Researcher: The target is a DksA C4-type domain-containing protein from Methylophaga, possibly just one domain of it. Its sequence is MKKSLESQIYLQCPLIFRNKNAGLHVNLMQFGFDCGEGWFEILENLFLNIEAYSRQLLEQGRSIDKLPSAAQVKEKWGTLCVYIDNTDEHIETLIQAAGGRSCVTCEICGNPGKIIIESYYRVRCGICRNL

The starting design, an 84-residue minibinder, is GVKIEIYEPYENQSRILVSKPDGRFLVLDIDKEKDPETGEDIYYVDIYSGTEEDLSNYKVEYEREIVNKEELEKLIEEKIEEFQ

The predicted pose of the binder on its target:
Amino acid sequence: MKKSLESQIYLQCPLIFRNKNAGLHVNLMQFGFDCGEGWFEILENLFLNIEAYSRQLLEQGRSIDKLPSAAQVKEKWGTLCVYIDNTDEHIETLIQAAGGRSCVTCEICGNPGKIIIESYYRVRCGICRNL
Amino acid sequence: GVKIEIYEPYENQSRILVSKPDGRFLVLDIDKEKDPETGEDIYYVDIYSGTEEDLSNYKVEYEREIVNKEELEKLIEEKIEEFQ
Repeated sequence: MKKSLESQIYLQCPLIFRNKNAGLHVNLMQFGFDCGEGWFEILENLFLNIEAYSRQLLEQGRSIDKLPSAAQVKEKWGTLCVYIDNTDEHIETLIQAAGGRSCVTCEICGNPGKIIIESYYRVRCGICRNL
Repeated sequence: GVKIEIYEPYENQSRILVSKPDGRFLVLDIDKEKDPETGEDIYYVDIYSGTEEDLSNYKVEYEREIVNKEELEKLIEEKIEEFQ
């Protein structure tokens, strides 16, 4: 995804992206969001919710090393795939909801879309399917 | 020589990091899934290359593809050999 858009999310979510630059042996977040810009709002909503949850965990005494930490964001099988270190059931519920929204959201433009199966899975609106 | 490191951060995910002393790297990002029709193992593979000095300039060497285990092993061997 465009670095300027990724940076908007990184700036808003300093706890969950605190390890973004920790190196490839730790996570793949230095590769950014490996998906189309049509899913920006889905990702922004997801990470703002996880960030707010992470602040609550910190206030409740969770050590910073045990807070949720973003590990990878990509498209897989026409669905948004998000890996989080130190995850839990609440975070996985948020991720599944974001994945569900991505299946009906054009990856290119963000308008309503559907999965298109040609050589691989992708989600496109009728206009963007030819891109 | 190359240094090969294998990480399995999740049950269904493997990461192979191949690095040279000069800072060049190859990353194989492998997701294991079940074929919904056959129940067999299938693999999605993304491959990235670049230098540790400038990760913002990484290259996509191979994009998402569904492969079986035999194809995966062959692909890994080929990409590591090409990288050397």

What does the site look like?

Modeller: One side of the target's site is largely hydrophobic, with Leu24, Leu28 and Phe31 near His25 and acidic Asp34. The other offers strand residues Gln72, Lys74, Glu75, Lys76 and Tyr83, beside Trp77 in a loop. Every structure and outcome here is computed, not measured. Each candidate is compared with the parent sequence, the best design so far.

Researcher: On the binder's strands, Leu17 touches the target's Leu24, and Phe25 touches Leu24 and Phe31. Hypothetically, would leucine 17 to isoleucine with phenylalanine 25 to histidine make binding worse or better?

Modeller: Neither, in the prediction, so the parent stays. Both still meet Leu24, as the binder's Val27 now does, perhaps offsetting the contact His25 loses with Phe31.

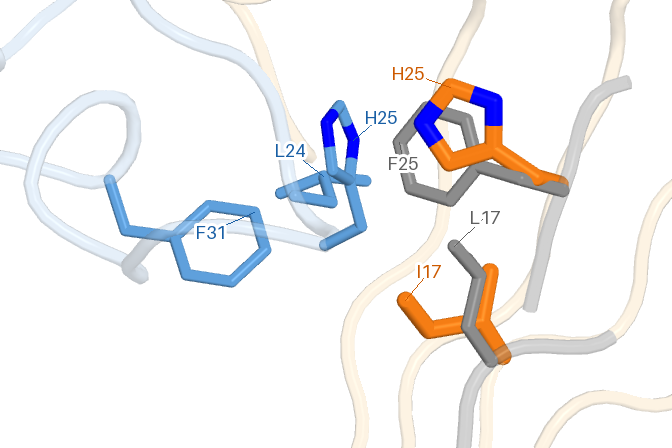
Leucine 17 to isoleucine and phenylalanine 25 to histidine near the target's Leu24 and Phe31, with old side chains gray, new ones orange and target residues blue. These views use one predicted model apiece and draw its polar contacts as dashes; some don't hold up in repeat predictions, and the text doesn't count them.

Researcher: The binder's Gln13, on the second strand, hydrogen-bonds to the target's Gln72 and rests on Tyr83. Its helical Leu55 meets Leu24 and Gln30. With glutamine 13 to methionine and leucine 55 to phenylalanine, does it hold on differently?

Modeller: Not really; the modelled hold is similar, and neither is kept. Met13 retains Tyr83 without the hydrogen bond, which may be dispensable, and Phe55 covers the same partners as leucine.

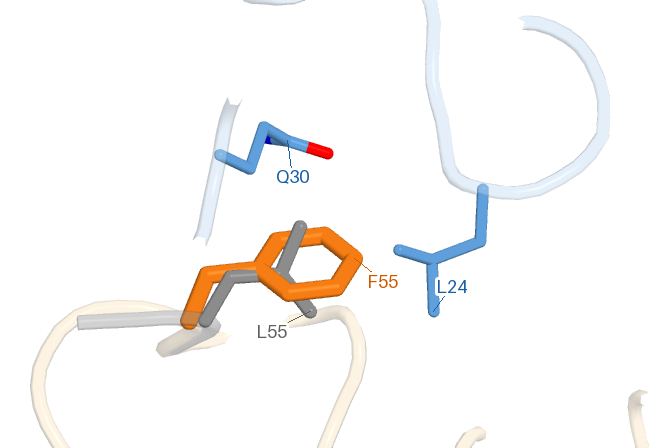
Leucine 55 to phenylalanine beside the target's Leu24 and Gln30.

Researcher: Is glutamine 13 to glutamate, at that same Gln72 and Tyr83 contact, expected to increase affinity?

Modeller: No, a decrease is expected, and no reliable bound arrangement emerges. Possibly another negative charge sits badly near the binder's own Asp29 and Asp31.

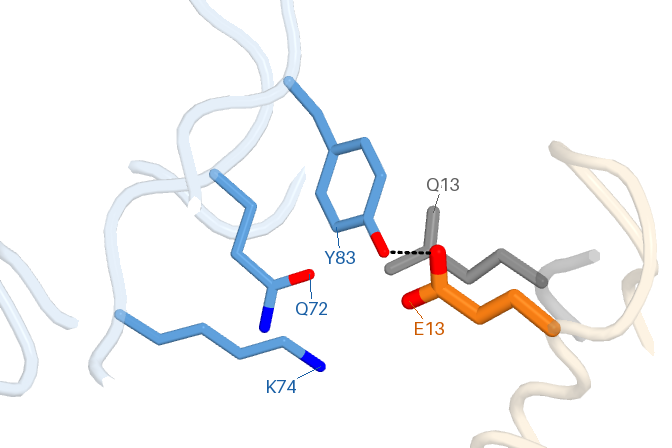
Glutamine 13 to glutamate with the target's Gln72, Lys74 and Tyr83.

Researcher: The binder's Tyr48, on the fourth strand, lies against the target's Phe31 and hydrogen-bonds to Asp34. Does tyrosine 48 to arginine, with glutamine 13 to methionine, damage binding?

Modeller: It doesn't; predicted binding is stable, and the parent stays. Arg48 keeps Phe31 and forms a salt bridge with Asp34, apparently a fair substitute. Met13 again touches only Tyr83.

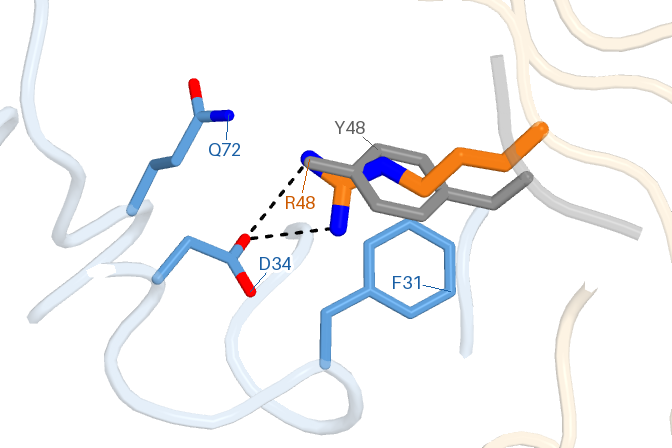
Tyrosine 48 to arginine near the target's Phe31 and Asp34.

Researcher: On the binder's first two strands, Tyr7 contacts the target's His25, while Arg15 lies on Leu28 and hydrogen-bonds to the Leu24 backbone. Could tyrosine 7 to phenylalanine with arginine 15 to tyrosine tighten the hold?

Modeller: Yes, a tighter hold is predicted, and both enter the parent sequence. They keep their contacts, while the binder's Glu5 gains a hydrogen bond to His25 and its Tyr10 reaches Ala71. An uncharged ring may suit Leu28 better, but the credit cannot be divided.

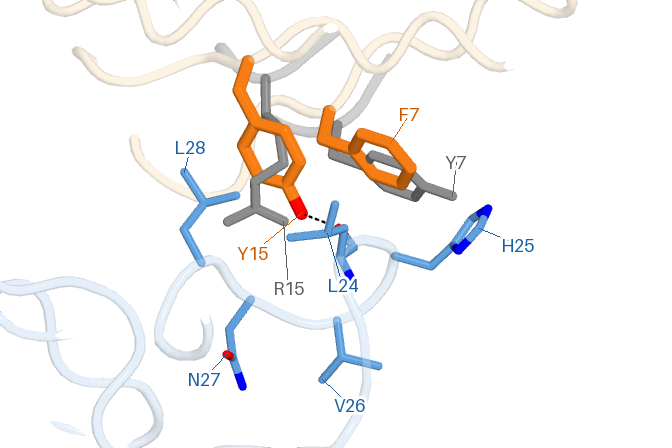
Tyrosine 7 to phenylalanine and arginine 15 to tyrosine by the target's Leu24, His25 and Leu28.

Researcher: In this parent, the binder's Gln13 simply rests on Tyr83. Would glutamine 13 to threonine be worse or better?

Modeller: Worse, by prediction, so it is dropped. Thr13 hydrogen-bonds to Tyr83, but the binder's Asp31 loses its own bond there. The short side chain may trade useful packing for a competing bond.

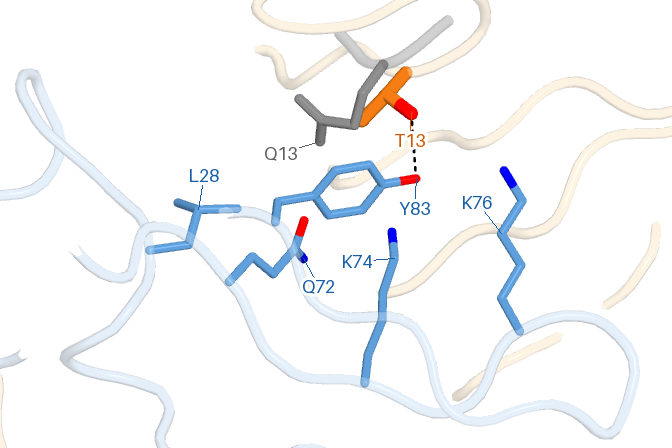
Glutamine 13 to threonine near the target's Gln72 and Tyr83.

Researcher: The binder's Tyr15 engages Leu24 and Leu28. Its Asp31, on the third strand, forms salt bridges with the target's Lys74 and Lys76 and bonds to Tyr83. Do tyrosine 15 to alanine and aspartate 31 to proline alter the hold?

Modeller: Yes, the predicted hold is far weaker, with no trustworthy placement, and both are discarded. Alanine removes the ring, while proline removes the charge and interrupts a strand's backbone hydrogen bonding. Either could be responsible.

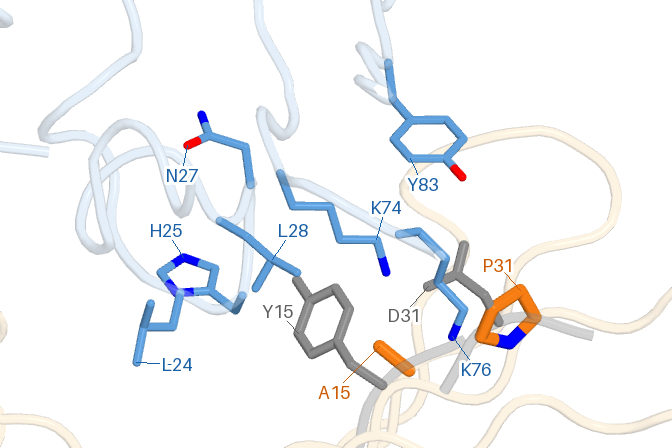
Tyrosine 15 to alanine and aspartate 31 to proline with the target's Leu24, Leu28, Lys74, Lys76 and Tyr83.

Researcher: Is tyrosine 15 to serine with phenylalanine 25 to isoleucine, replacing binder rings that meet Leu24, Leu28 and Phe31, expected to increase affinity?

Modeller: No, a large decrease is expected, so the parent stands. The binder's position becomes uncertain, plausibly because too little of it covers the hydrophobic patch.

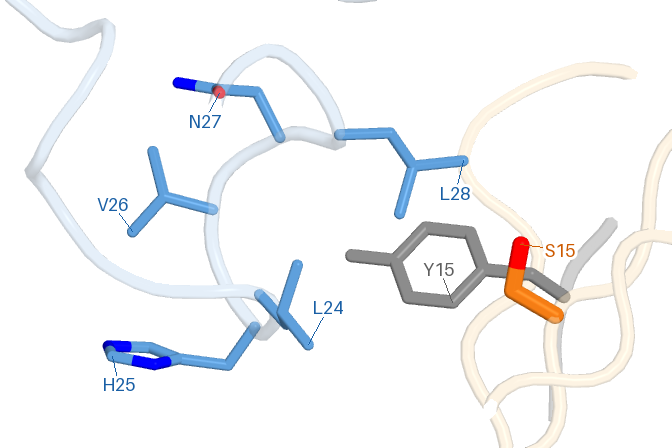
Tyrosine 15 to serine along the target's Leu24 to Leu28.

Researcher: The binder's Ile66, on the fifth strand, touches the target's Trp77. Does isoleucine 66 to leucine, with phenylalanine 25 to methionine at Leu24 and Phe31, damage binding?

Modeller: It does; predicted binding suffers, and neither stays. Leu66 keeps Trp77, but Met25 misses Phe31, and the binder's Tyr58 loses a hydrogen bond to that residue's backbone. Histidine at 25 also misses Phe31 without evident cost, so a flat ring may be what matters, unless Leu66 is to blame.

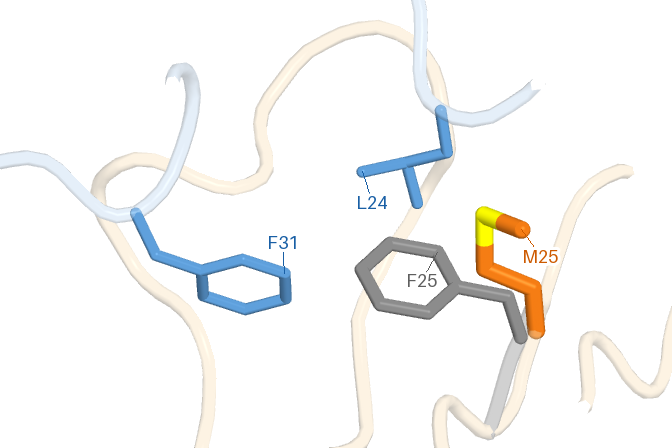
Phenylalanine 25 to methionine beside the target's Leu24 and Phe31.

Researcher: The binder's Asp46, on the fourth strand, sits close to the target's Asp34, and Leu55 now contacts only Gln30. Could aspartate 46 to asparagine with leucine 55 to threonine give a tighter hold?

Modeller: Yes, the computed hold tightens, and this becomes the parent. Asn46 only grazes Asp34 and Lys74, and Thr55 hardly reaches Gln30. Relief of repulsion between the aspartates is the likeliest reason, though neither mutation appears alone.

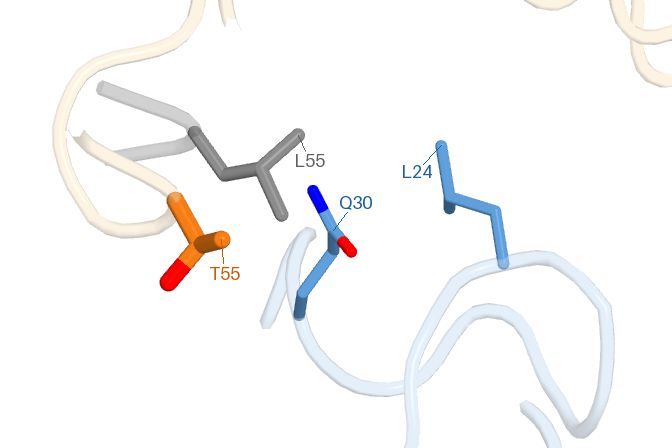
Leucine 55 to threonine near the target's Leu24 and Gln30.

Researcher: On the binder's strands, Val27 meets Leu24 and Phe31, and Glu63 lies near the target's Asp34. Would valine 27 to threonine with glutamate 63 to aspartate be worse or better?

Modeller: Worse in the model, so both are left behind. Thr27 keeps Phe31 but loses Leu24, and Asp63 still faces a like charge. A hydroxyl probably fits this oily patch poorly.

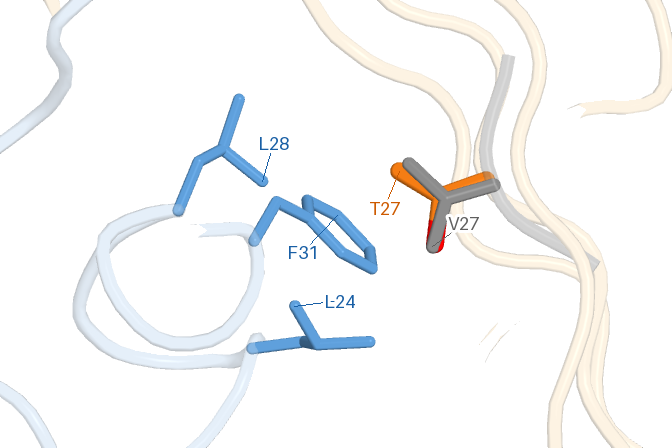
Valine 27 to threonine with the target's Leu24, Leu28 and Phe31.

Researcher: At those same Leu24, Phe31 and Asp34 contacts, do phenylalanine 25 to valine and glutamate 63 to asparagine change the hold?

Modeller: Yes, it is predicted to loosen, and the parent stays. Val25 scarcely reaches Leu24, and the binder's Ser56 loses a backbone hydrogen bond to the target's Lys3. Asn63 removes a like charge, but losing the ring may outweigh that.

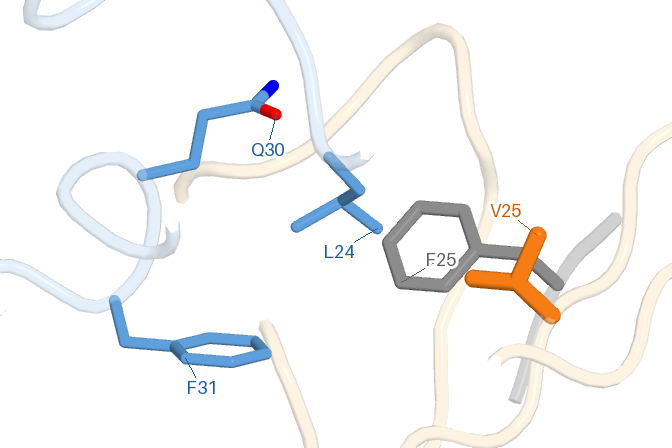
Phenylalanine 25 to valine near the target's Leu24, Gln30 and Phe31.

Researcher: In the current parent, the binder's Gln13 bonds to Gln72 and lies on Tyr83. Is glutamine 13 to lysine expected to increase affinity?

Modeller: Yes, an increase is expected, and it is carried forward. Lys13 keeps both contacts but approaches the target's positive Lys74, so the contacts don't explain the gain. Perhaps its long chain suits Tyr83 while the binder's nearby aspartates balance its charge.

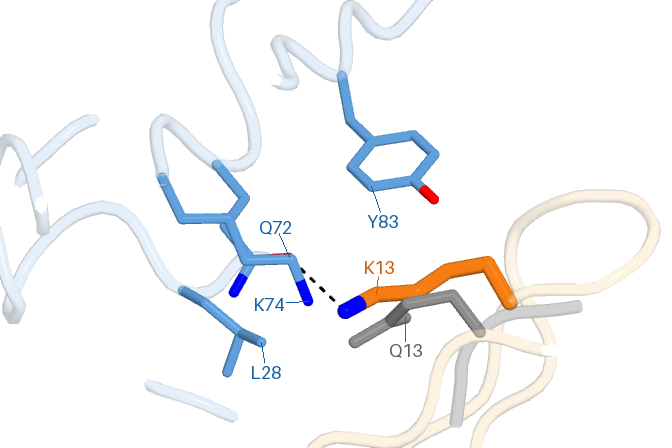
Glutamine 13 to lysine with the target's Gln72, Lys74 and Tyr83.

Researcher: The binder's Glu33, on the third strand, pairs with the target's Lys76 and touches Trp77. Does glutamate 33 to aspartate damage binding?

Modeller: It doesn't; modelled binding is stable, and the parent is unchanged. Asp33 keeps the salt bridge and adds a hydrogen bond to Trp77, while some packing elsewhere slips. Either acid seems to serve.

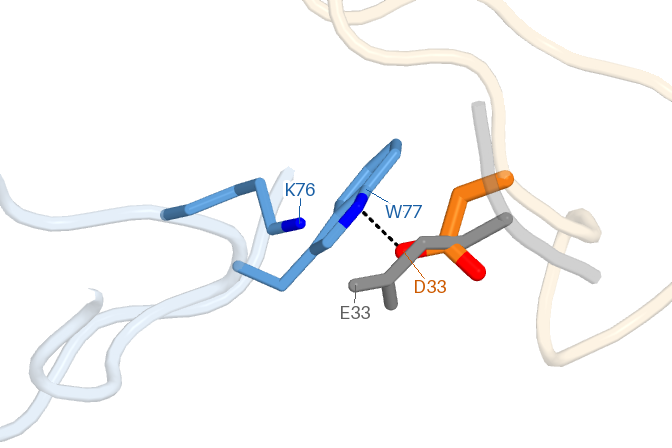
Glutamate 33 to aspartate beside the target's Lys76 and Trp77.

Researcher: The binder's Lys13 meets Gln72 and Tyr83, and Tyr15 meets Leu24 and Leu28. Could lysine 13 to asparagine with tyrosine 15 to arginine tighten the hold?

Modeller: No, a looser hold is predicted, and neither is kept. Asn13 retains Tyr83 but loses Gln72, while Arg15 keeps tyrosine's partners. Both undo changes from improved candidates, so either may contribute.

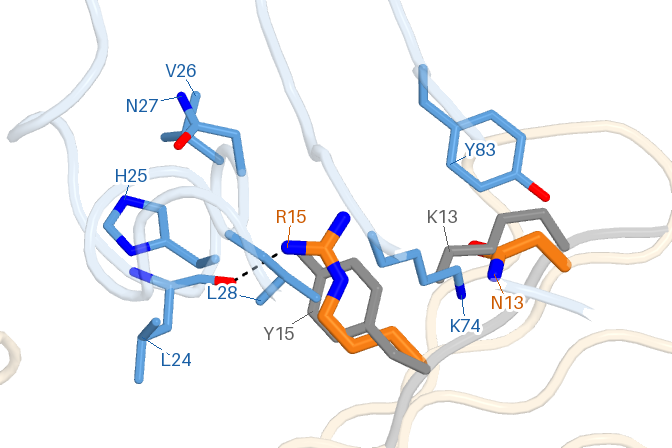
Lysine 13 to asparagine and tyrosine 15 to arginine near the target's Leu24, Leu28 and Tyr83.

Researcher: In the binder's helix, Asp54 has no lasting target contact and Thr55 touches Gln30. Would aspartate 54 to glutamate with threonine 55 to leucine be worse or better?

Modeller: Better, by prediction, making this the parent. Glu54 remains uninvolved, but Leu55 spans Leu24, Gln30 and Phe31. The binder's Tyr58 gains the target's Lys3 and Glu6, though it loses its bond to the Phe31 backbone. Leucine probably fills the patch better, which suggests Asn46 drove the earlier gain. Glutamate may also favor the helix.

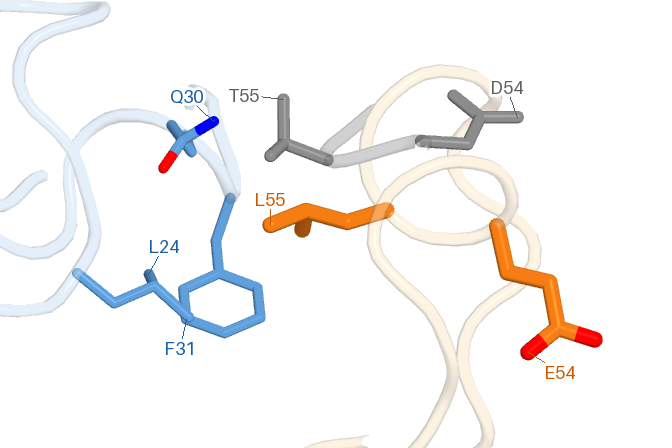
Aspartate 54 to glutamate and threonine 55 to leucine by the target's Leu24, Gln30 and Phe31.

Researcher: With tyrosine 15 to alanine at Leu24 and Leu28, and isoleucine 66 to valine at Trp77, does the binder hold on differently?

Modeller: Yes, it loses much of its predicted hold, and both are dropped. Val66 still touches Trp77, whereas Ala15 makes no consistent contact. Every candidate with a small residue at 15 fares far worse, implicating that position, although each carries another mutation.

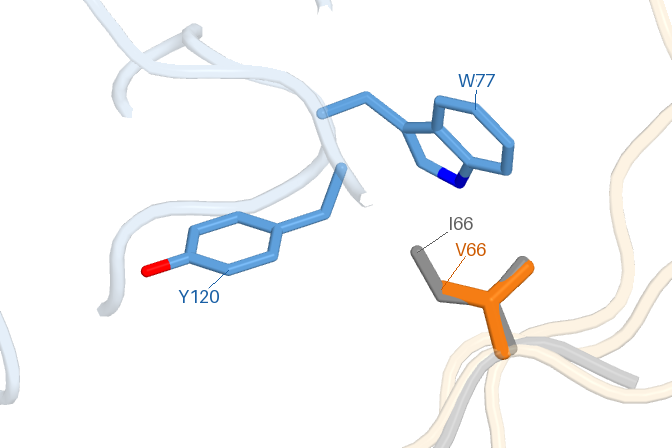
Isoleucine 66 to valine near the target's Trp77 and Tyr120.

Researcher: The binder's Tyr58, in a loop, contacts the target's Lys3, Glu6 and Phe31, and Arg64, on the fifth strand, pairs with Glu75. Is tyrosine 58 to glutamate with arginine 64 to alanine expected to increase affinity?

Modeller: No, a decrease is expected, so the parent stands. Glu58 keeps Lys3 but loses Phe31 and brings a like charge near Glu6, while Ala64 gives up the salt bridge. Both are plausible costs.

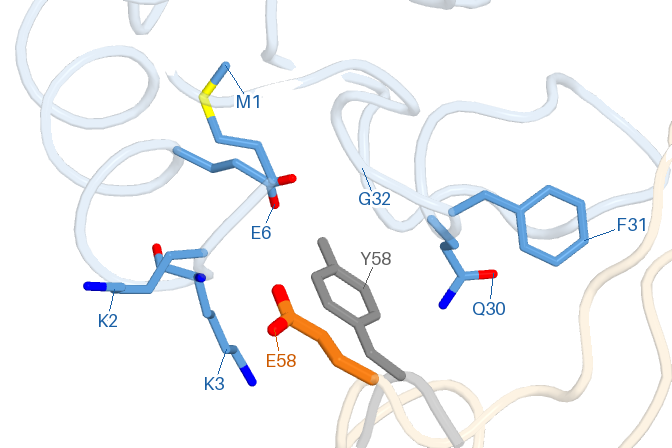
Tyrosine 58 to glutamate with the target's Lys3, Glu6 and Phe31.

Researcher: The binder's Tyr44, on the fourth strand, hydrogen-bonds to the target's Glu75 and lies across Glu75, Lys76 and Trp77. Does tyrosine 44 to asparagine damage binding?

Modeller: It does; predicted binding suffers, and tyrosine stays. Asn44 touches only Lys76, and the binder's Asp31 stops packing against Tyr83. Asparagine seems too short to span this stretch.

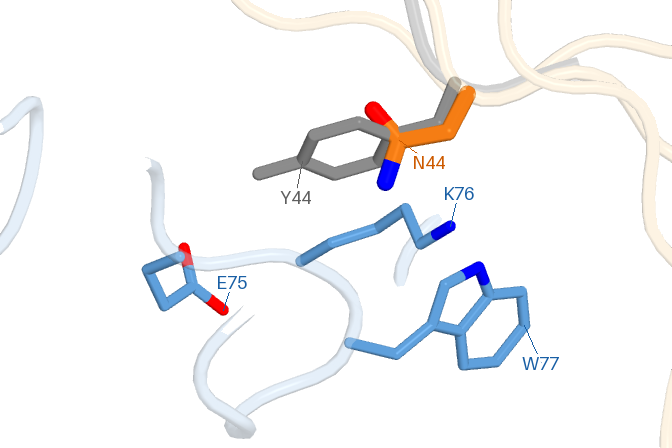
Tyrosine 44 to asparagine beside the target's Glu75, Lys76 and Trp77.

Researcher: Which design comes out best overall?

Modeller: The one carrying Phe7, Lys13, Tyr15, Asn46 and Glu54, with Leu55 restored. Its interface is confidently modelled, and it is predicted to bind far better than the start. Its sequence is GVKIEIFEPYENKSYILVSKPDGRFLVLDIDKEKDPETGEDIYYVNIYSGTEEELSNYKVEYEREIVNKEELEKLIEEKIEEFQ

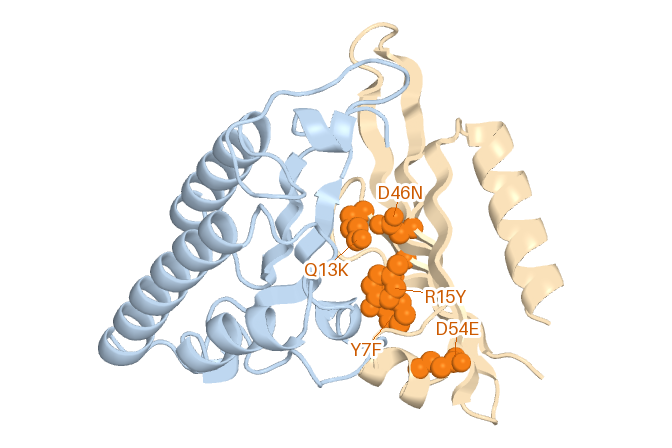
The final complex, with the target pale blue, the binder pale orange and side chains that differ from the start as orange spheres.

Researcher: What does this target want from a binder?

Modeller: The predictions favor covering the target's Leu24, Leu28 and Phe31 with a large side chain at binder position 15, preferably tyrosine, a ring at 25, valine at 27 and a bulky hydrophobic residue at 55. Across the site, they favor tyrosine at 44 along Glu75 to Trp77, lysine at 13 against Tyr83, and acids at 29, 31 and 33 facing Lys74 and Lys76. Tyr58 and Arg64 look worth retaining, as does a neutral residue at 46 opposite Asp34. They disfavor short or acidic residues at 13, small ones at 15 and 44, and probably a polar one at 27 or proline at 31. Many of these preferences come from paired mutations and remain inferences.